# Reshaping a nanobody against a GFA family protein

The surface covered by the nanobody lay across several β-strands and neighbouring loops of a GFA family protein from Rhizobium rosettiformans. It mixed nonpolar side chains with charged groups and accessible backbone. All structures, and all effects on binding, came from computational prediction rather than measurement.

Target sequence: MTKLSELQGVRRLRGGCMCGAVAYEITDRFLYAMNCHCSKCRRTTGSAFKPIAGVAVEDFAVTAGSEALFRHGDPEGIHDMHCRTCGSLIYSWIAENGSVKVHVPMGTLSDPPSMKPSMHIFVGSKASWYEILDDLPQFEEFPD

Starting nanobody: EVQLVESGGGLVQAGGSLRLSCVASGIKIRIYQLAWYRQPPGNERDWVATIAGSYTTYADSVKGRFTVSRDNAKNTLYLQMNSLEPEDTATYYCWDNNWLIWGQGTLVTVSS

Predicted starting complex, target first:
Amino acid sequence: MTKLSELQGVRRLRGGCMCGAVAYEITDRFLYAMNCHCSKCRRTTGSAFKPIAGVAVEDFAVTAGSEALFRHGDPEGIHDMHCRTCGSLIYSWIAENGSVKVHVPMGTLSDPPSMKPSMHIFVGSKASWYEILDDLPQFEEFPD
Amino acid sequence: EVQLVESGGGLVQAGGSLRLSCVASGIKIRIYQLAWYRQPPGNERDWVATIAGSYTTYADSVKGRFTVSRDNAKNTLYLQMNSLEPEDTATYYCWDNNWLIWGQGTLVTVSS
Repeated sequence: MTKLSELQGVRRLRGGCMCGAVAYEITDRFLYAMNCHCSKCRRTTGSAFKPIAGVAVEDFAVTAGSEALFRHGDPEGIHDMHCRTCGSLIYSWIAENGSVKVHVPMGTLSDPPSMKPSMHIFVGSKASWYEILDDLPQFEEFPD
Repeated sequence: EVQLVESGGGLVQAGGSLRLSCVASGIKIRIYQLAWYRQPPGNERDWVATIAGSYTTYADSVKGRFTVSRDNAKNTLYLQMNSLEPEDTATYYCWDNNWLIWGQGTLVTVSS
């Protein structure tokens, strides 16, 4: 059986919203993967944390249902894209200082990625009702 | 003000070619994910092609015949349409994911 690490950068991974209206593809070449416990990530997902795959813009594309997207935030800056039919968070556009990254909530992936979350960030804002039980590094904000 | 303006449509015989252009204005050069859609007469808009960075993808009905490309210096999206068929007759629209906006469309008519 081929190891997922041997497939890094070779595959396009599929994902989409709950109702099927919006689909995307990403190259299995994440810049990083991490669990973000900040309050914005908790609120936009309705979850204890957001498991983020960070990818370069050229590694992400909405492949179906772009017209069903709903934007929350600044179209030129940082914004979240949801399916307007079912509400699923599809991706976040992170435009800062002339650079753009796309954050994909990993729960929307249909194919297994080669990279899994390697840390917890913004643990200083962690939900009081949630307990981290893995051994991954935890950071109050970002790793040094 | 943000605008997408399509051009290059017209009447062409089956088997012919056309190149459509979509000029973006009022947006930063960060137009990275753009798409072409088309609306046949009396029908819904259908997805045709998407370009994101260097990644391109196409609807099955146009694969091998249509090519999407972008000139970032001219802030322009292109759709090269070859081997046109009467079923390709439609108003073609460009689309931007960040602003969730359409252009006004350009009509392509393919005669037999």

Residues are numbered sequentially along each chain, without an antibody numbering scheme. The nanobody's binding loops are CDR1, CDR2 and CDR3.

## Round 1: isoleucine 31 to proline

Ile31, in CDR1, had no steady contact with the target. Replacing it with proline brought a loss in predicted affinity. The variant could not be placed reliably on the target, perhaps because proline restricted the backbone in a way this version of the loop could not accommodate.

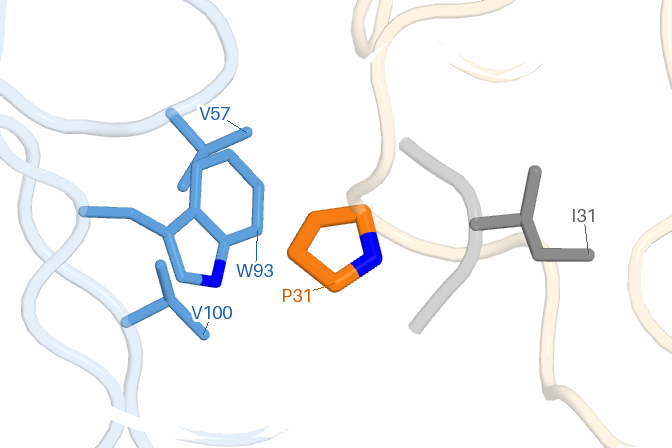
Isoleucine 31 to proline, overlaid on the earlier pose, with the old side chain gray, the new one orange and target Val57, Trp93 and Val100 blue. The close-ups each come from a single predicted structure, whose polar contacts are dashed; only those that persist from model to model count as bonds in the text.

## Round 2: tyrosine 32 to proline

The next CDR1 residue, Tyr32, rested against the target's Trp93. Proline here yielded a looser predicted binder, with no dependable pose. Losing the aromatic contact and constraining the backbone may both have contributed.

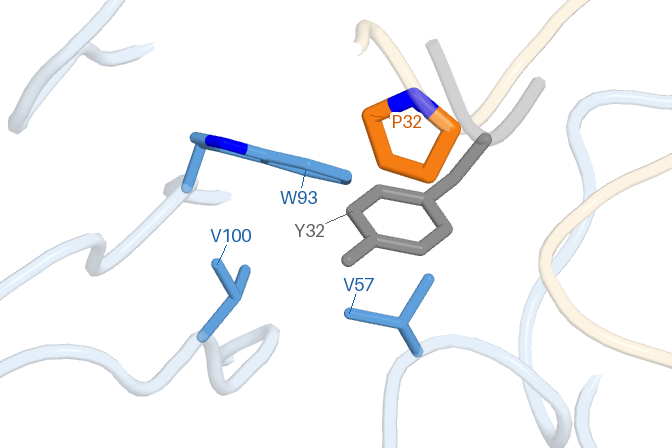
Tyrosine 32 to proline, with target Val57, Trp93 and Val100.

## Round 3: arginine 30 to serine

Arg30, also in CDR1, made no lasting contact with the target. The serine variant's modelled binding was much weaker than that of the starting design, and its position was uncertain. The contacts offered no explanation.

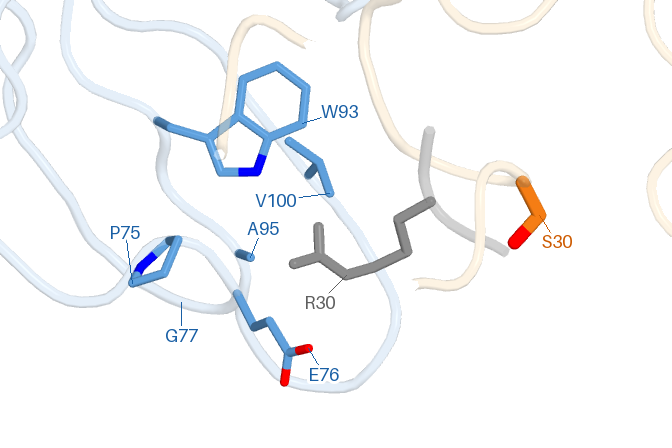
Arginine 30 to serine, with target Pro75, Glu76 and Trp93.

## Round 4: glycine 53 to asparagine and tyrosine 55 to glutamine

In CDR2, Gly53 grazed the target's Glu58, while Tyr55 lay against target Arg12 and Ala61 and hydrogen-bonded to Glu25. The double substitution caused a large loss in predicted affinity and left no reliable pose. Either the loss of glycine's flexibility or the removal of the ring could have been responsible.

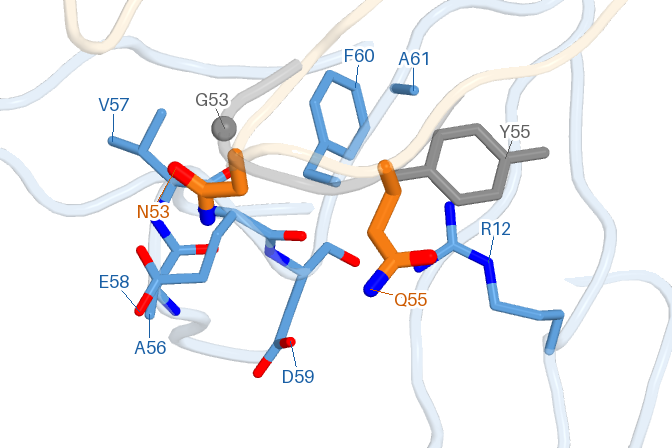
Glycine 53 to asparagine and tyrosine 55 to glutamine, overlaid on the earlier pose, with target Arg12, Glu58 and Ala61.

## Round 5: asparagine 98 to leucine

Asn98, in CDR3, hydrogen-bonded through its backbone to target Arg71, bonded to the backbone of target Pro75, and nestled against His79 and Trp93. Leucine yielded a far looser predicted binder that could not be placed with confidence. Although similar in size, leucine lacks the polar amide, which this site probably needed.

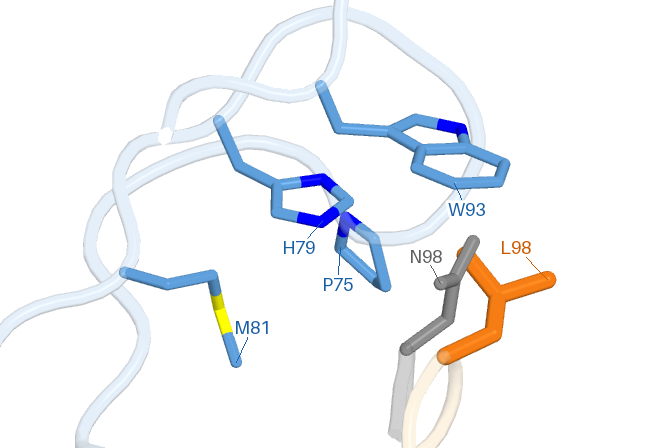
Asparagine 98 to leucine, with target Pro75, His79, Met81 and Trp93.

## Round 6: tyrosine 32 to histidine

With the starting design still in use, Tyr32, which leaned on target Trp93, was changed to histidine. Predicted binding was stronger, and this variant became the best design so far.

His32 hydrogen-bonded to the target's Glu76. The binder's Trp99 gained hydrogen bonds to target Glu76 and Arg71, and its Gln33 gained one to the backbone of target Phe60, while its Asn98 lost contact with target His79. The smaller, polar ring may have let CDR1 and CDR3 settle together around the glutamate.

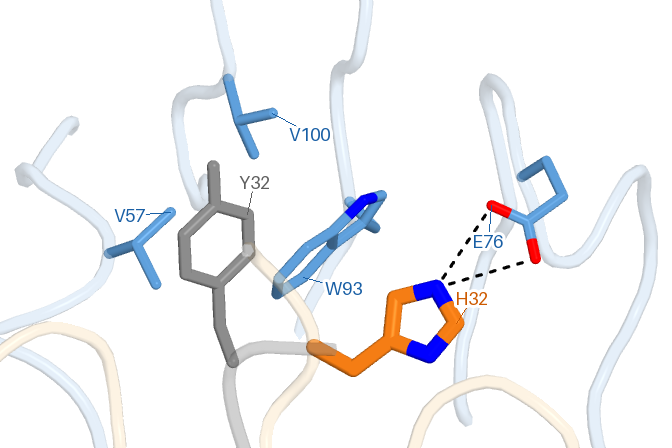
Tyrosine 32 to histidine, with target Val57, Glu76, Trp93 and Val100.

## Round 7: threonine 57 to tyrosine

Thr57, in CDR2, only brushed the target's Glu25, Ala61 and Thr63. Tyrosine brought a large gain in predicted affinity and was carried forward alongside His32.

The new ring lay on target Ala61 and Thr63, and the residue hydrogen-bonded to Arg12 and Glu25. Tyrosine probably suited this patch because it spanned the small side chains and presented a hydroxyl, able to both donate and accept, to the charged pair. Elsewhere, the binder's Gln33 and Tyr37 gained packing against target Val62 and Glu67 respectively, although each gave up a hydrogen bond and the binder's Trp47 left target Thr63.

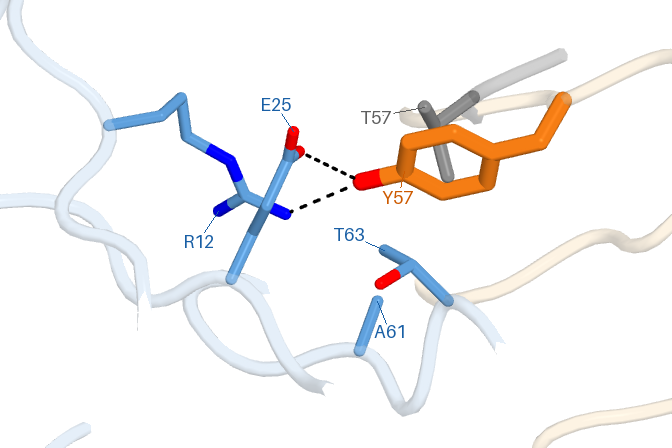
Threonine 57 to tyrosine, with target Arg12, Glu25, Ala61 and Thr63.

## Round 8: leucine 100 to tyrosine

The binder's Leu100, in CDR3, fitted against target Leu69, Phe70, Arg71 and Met81. Tyrosine yielded a much looser predicted binder, with no credible pose. A long, rigid ring with a polar tip was probably a poor match for this largely nonpolar site.

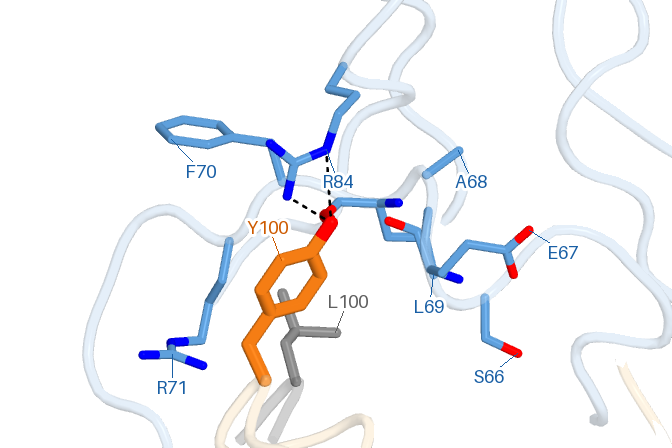
Leucine 100 to tyrosine, with target Leu69, Phe70 and Arg71.

## Round 9: isoleucine 31 to proline and tyrosine 55 to methionine

By now the binder's Ile31 lay against target Trp93 and Val100, and its Tyr55 against target Arg12. The double variant's predicted binding was stronger than that of the best design so far, and both substitutions were kept.

Pro31 preserved both nonpolar contacts, while Met55 scarcely reached Arg12, so the contacts did not explain the gain, and neither substitution could be credited alone. Proline 31 had been unfavourable in round 1, when the position made no steady contact. Its effect may therefore have depended on the surrounding sequence.

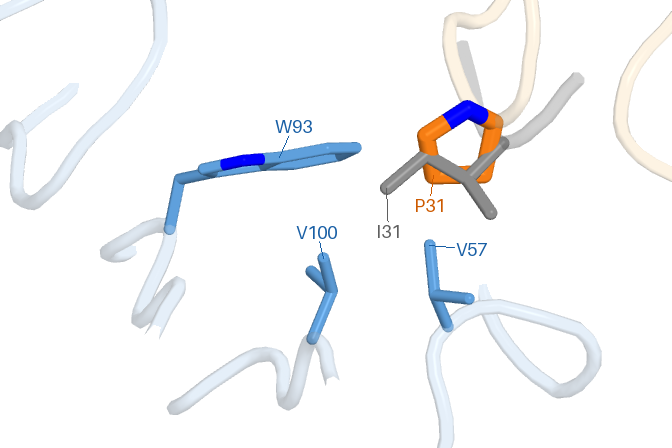
Isoleucine 31 to proline, with target Val57, Trp93 and Val100.

## Round 10: tryptophan 99 to glutamate

Trp99, in CDR3, covered the target's Pro75 and Glu76, hydrogen-bonded to Glu76, and bonded through its backbone to Arg71. Glutamate caused a large loss in predicted affinity, and the pose became uncertain. It removed the ring and probably placed a negative charge beside the target's own glutamate.

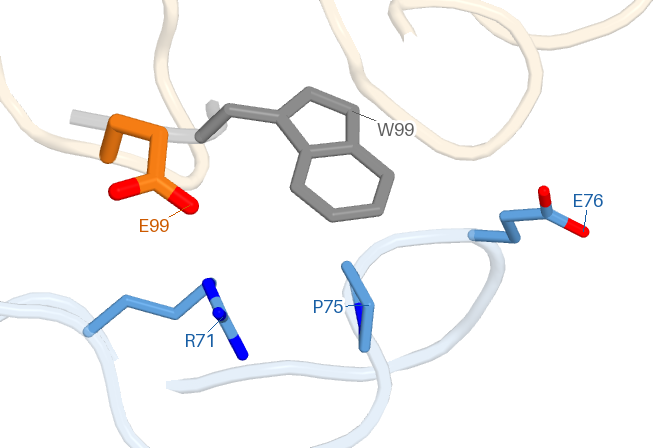
Tryptophan 99 to glutamate, with target Arg71, Pro75 and Glu76.

## Round 11: tryptophan 99 to tyrosine

The same tryptophan, on target Pro75 and Glu76, was next replaced by tyrosine. This yielded a predicted binder about equivalent to the best design so far, and Trp99 was retained. Tyr99 kept the packing and the hydrogen bond to Glu76, though not the backbone bond to Arg71. Together with round 10, this suggested that the site favoured an aromatic ring bearing a hydrogen-bond donor.

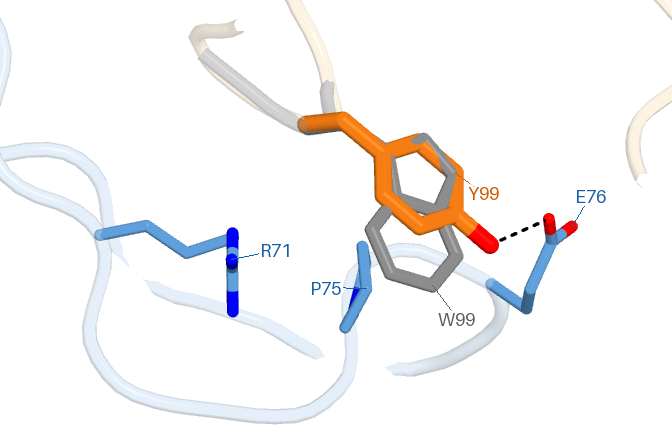
Tryptophan 99 to tyrosine, with target Arg71, Pro75 and Glu76.

## Round 12: asparagine 97 to arginine

Asn97, in CDR3, hydrogen-bonded to the target's Ser66 and Tyr91. The arginine variant's modelled binding was far weaker than that of the best design so far, and no trustworthy pose emerged. Arginine can also form hydrogen bonds, but it was probably too long for a space that suited a short, neutral amide.

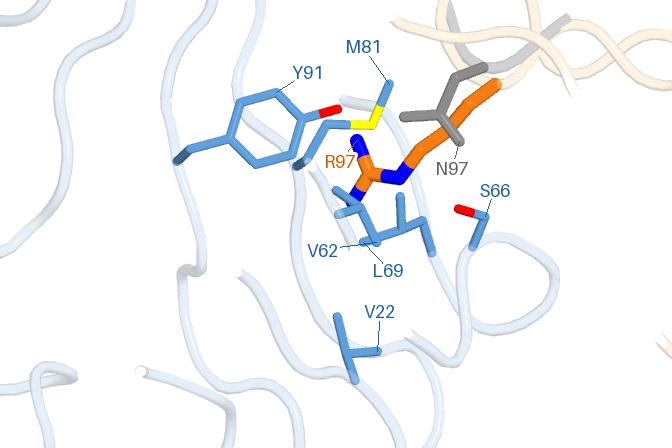
Asparagine 97 to arginine, overlaid on the earlier pose, with target Ser66, Leu69, Met81 and Tyr91.

## Round 13: isoleucine 27 to valine and tyrosine 57 to histidine

Ile27, in CDR1, lightly touched target Glu76, while Tyr57 bonded to target Arg12 and Glu25 and covered Ala61 and Thr63. The pair of substitutions brought a large loss in predicted affinity.

Val27 touched Glu76 just as lightly, but His57 kept only the contact with Thr63. New packing of the binder's Met55 against target Asp59, Phe60 and Ala61 did not compensate. The shorter ring's failure to reach the charged pair was the likelier cause, although the two substitutions were not separated.

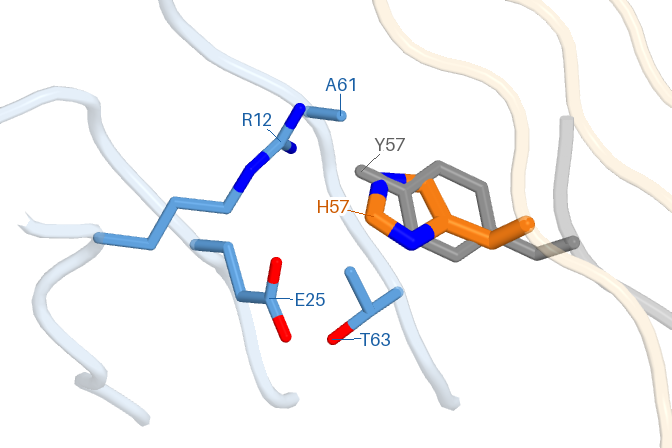
Tyrosine 57 to histidine, with target Arg12, Glu25, Ala61 and Thr63.

## Round 14: asparagine 98 to histidine

Asn98 still bonded to target Arg71 and Pro75 and was again resting against His79 as well as Trp93. Histidine yielded a far looser predicted binder.

His98 kept both hydrogen bonds and the Trp93 contact, but leaned on Pro75 instead of His79, and the binder's Trp99 lost its bond to target Glu76. The bulkier ring may have disturbed its neighbour. With leucine also disfavoured, the position seemed to need both polarity and compactness.

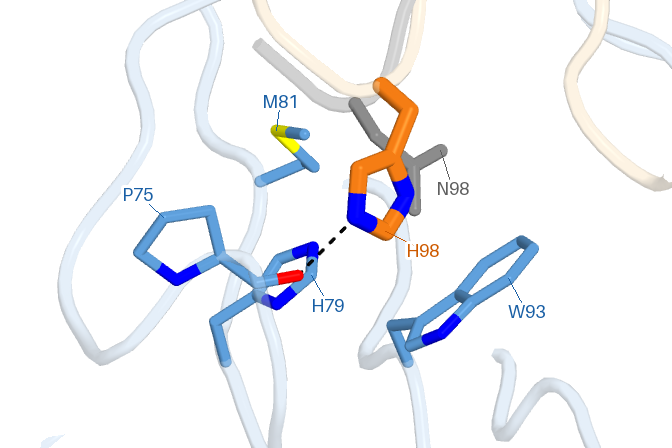
Asparagine 98 to histidine, with target Pro75, His79, Met81 and Trp93.

## Round 15: histidine 32 to tyrosine

His32, now only skimming target Glu76 and Trp93, was returned to the original tyrosine. Predicted binding was much weaker than that of the best design so far.

Tyr32 hydrogen-bonded to the backbone of target Val57 and Phe60 and lay against Val57, Glu58 and Trp93, while the binder's Lys28 and Ile29 reached target Glu76. However, Pro31 left target Trp93, and Trp99 lost its bond to Glu76. The larger ring apparently made its own contacts at its neighbours' expense, consistent with round 6.

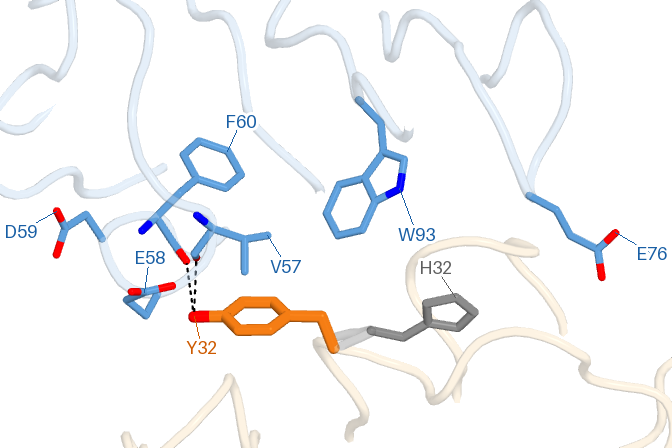
Histidine 32 to tyrosine, with target Val57, Glu58, Phe60, Glu76 and Trp93.

## The resulting design

The best design overall came from round 9 and carried Pro31, His32, Met55 and Tyr57. Its interface was modelled with confidence, and its predicted binding was far stronger than at the start.

Final sequence: EVQLVESGGGLVQAGGSLRLSCVASGIKIRPHQLAWYRQPPGNERDWVATIAGSMTYYADSVKGRFTVSRDNAKNTLYLQMNSLEPEDTATYYCWDNNWLIWGQGTLVTVSS

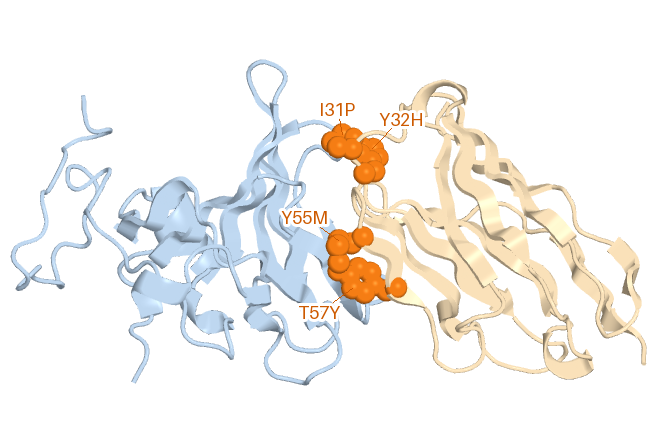
The final complex, with the target pale blue, the binder pale orange and the side chains that differ from the start as orange spheres.

## What this target wants from a binder

The predictions favoured keeping the CDR3 core: short amides at 97 and 98 for hydrogen bonding, tryptophan or tyrosine at 99 over target Pro75 and Glu76, and leucine at 100 against target Leu69, Phe70 and Met81. In CDR2, they favoured tyrosine at 57, reaching across target Ala61 and Thr63 to Arg12 and Glu25. In CDR1, they preferred histidine at 32, and accepted proline at 31 against target Trp93 and Val100 in a design that also carried His32, Met55 and Tyr57. The binder's Gln33, Tyr37, Ala52, Trp95 and Trp102 also met the target, but were never varied.

The predictions argued against bulkier residues at 97, 98 and 100, a nonpolar side chain at 98, a negative charge at 99, proline at 32 and serine in place of Arg30. They also cautioned against judging a residue by its own contacts alone, since at position 32 the side chain that touched less of the target gave the better predicted binder.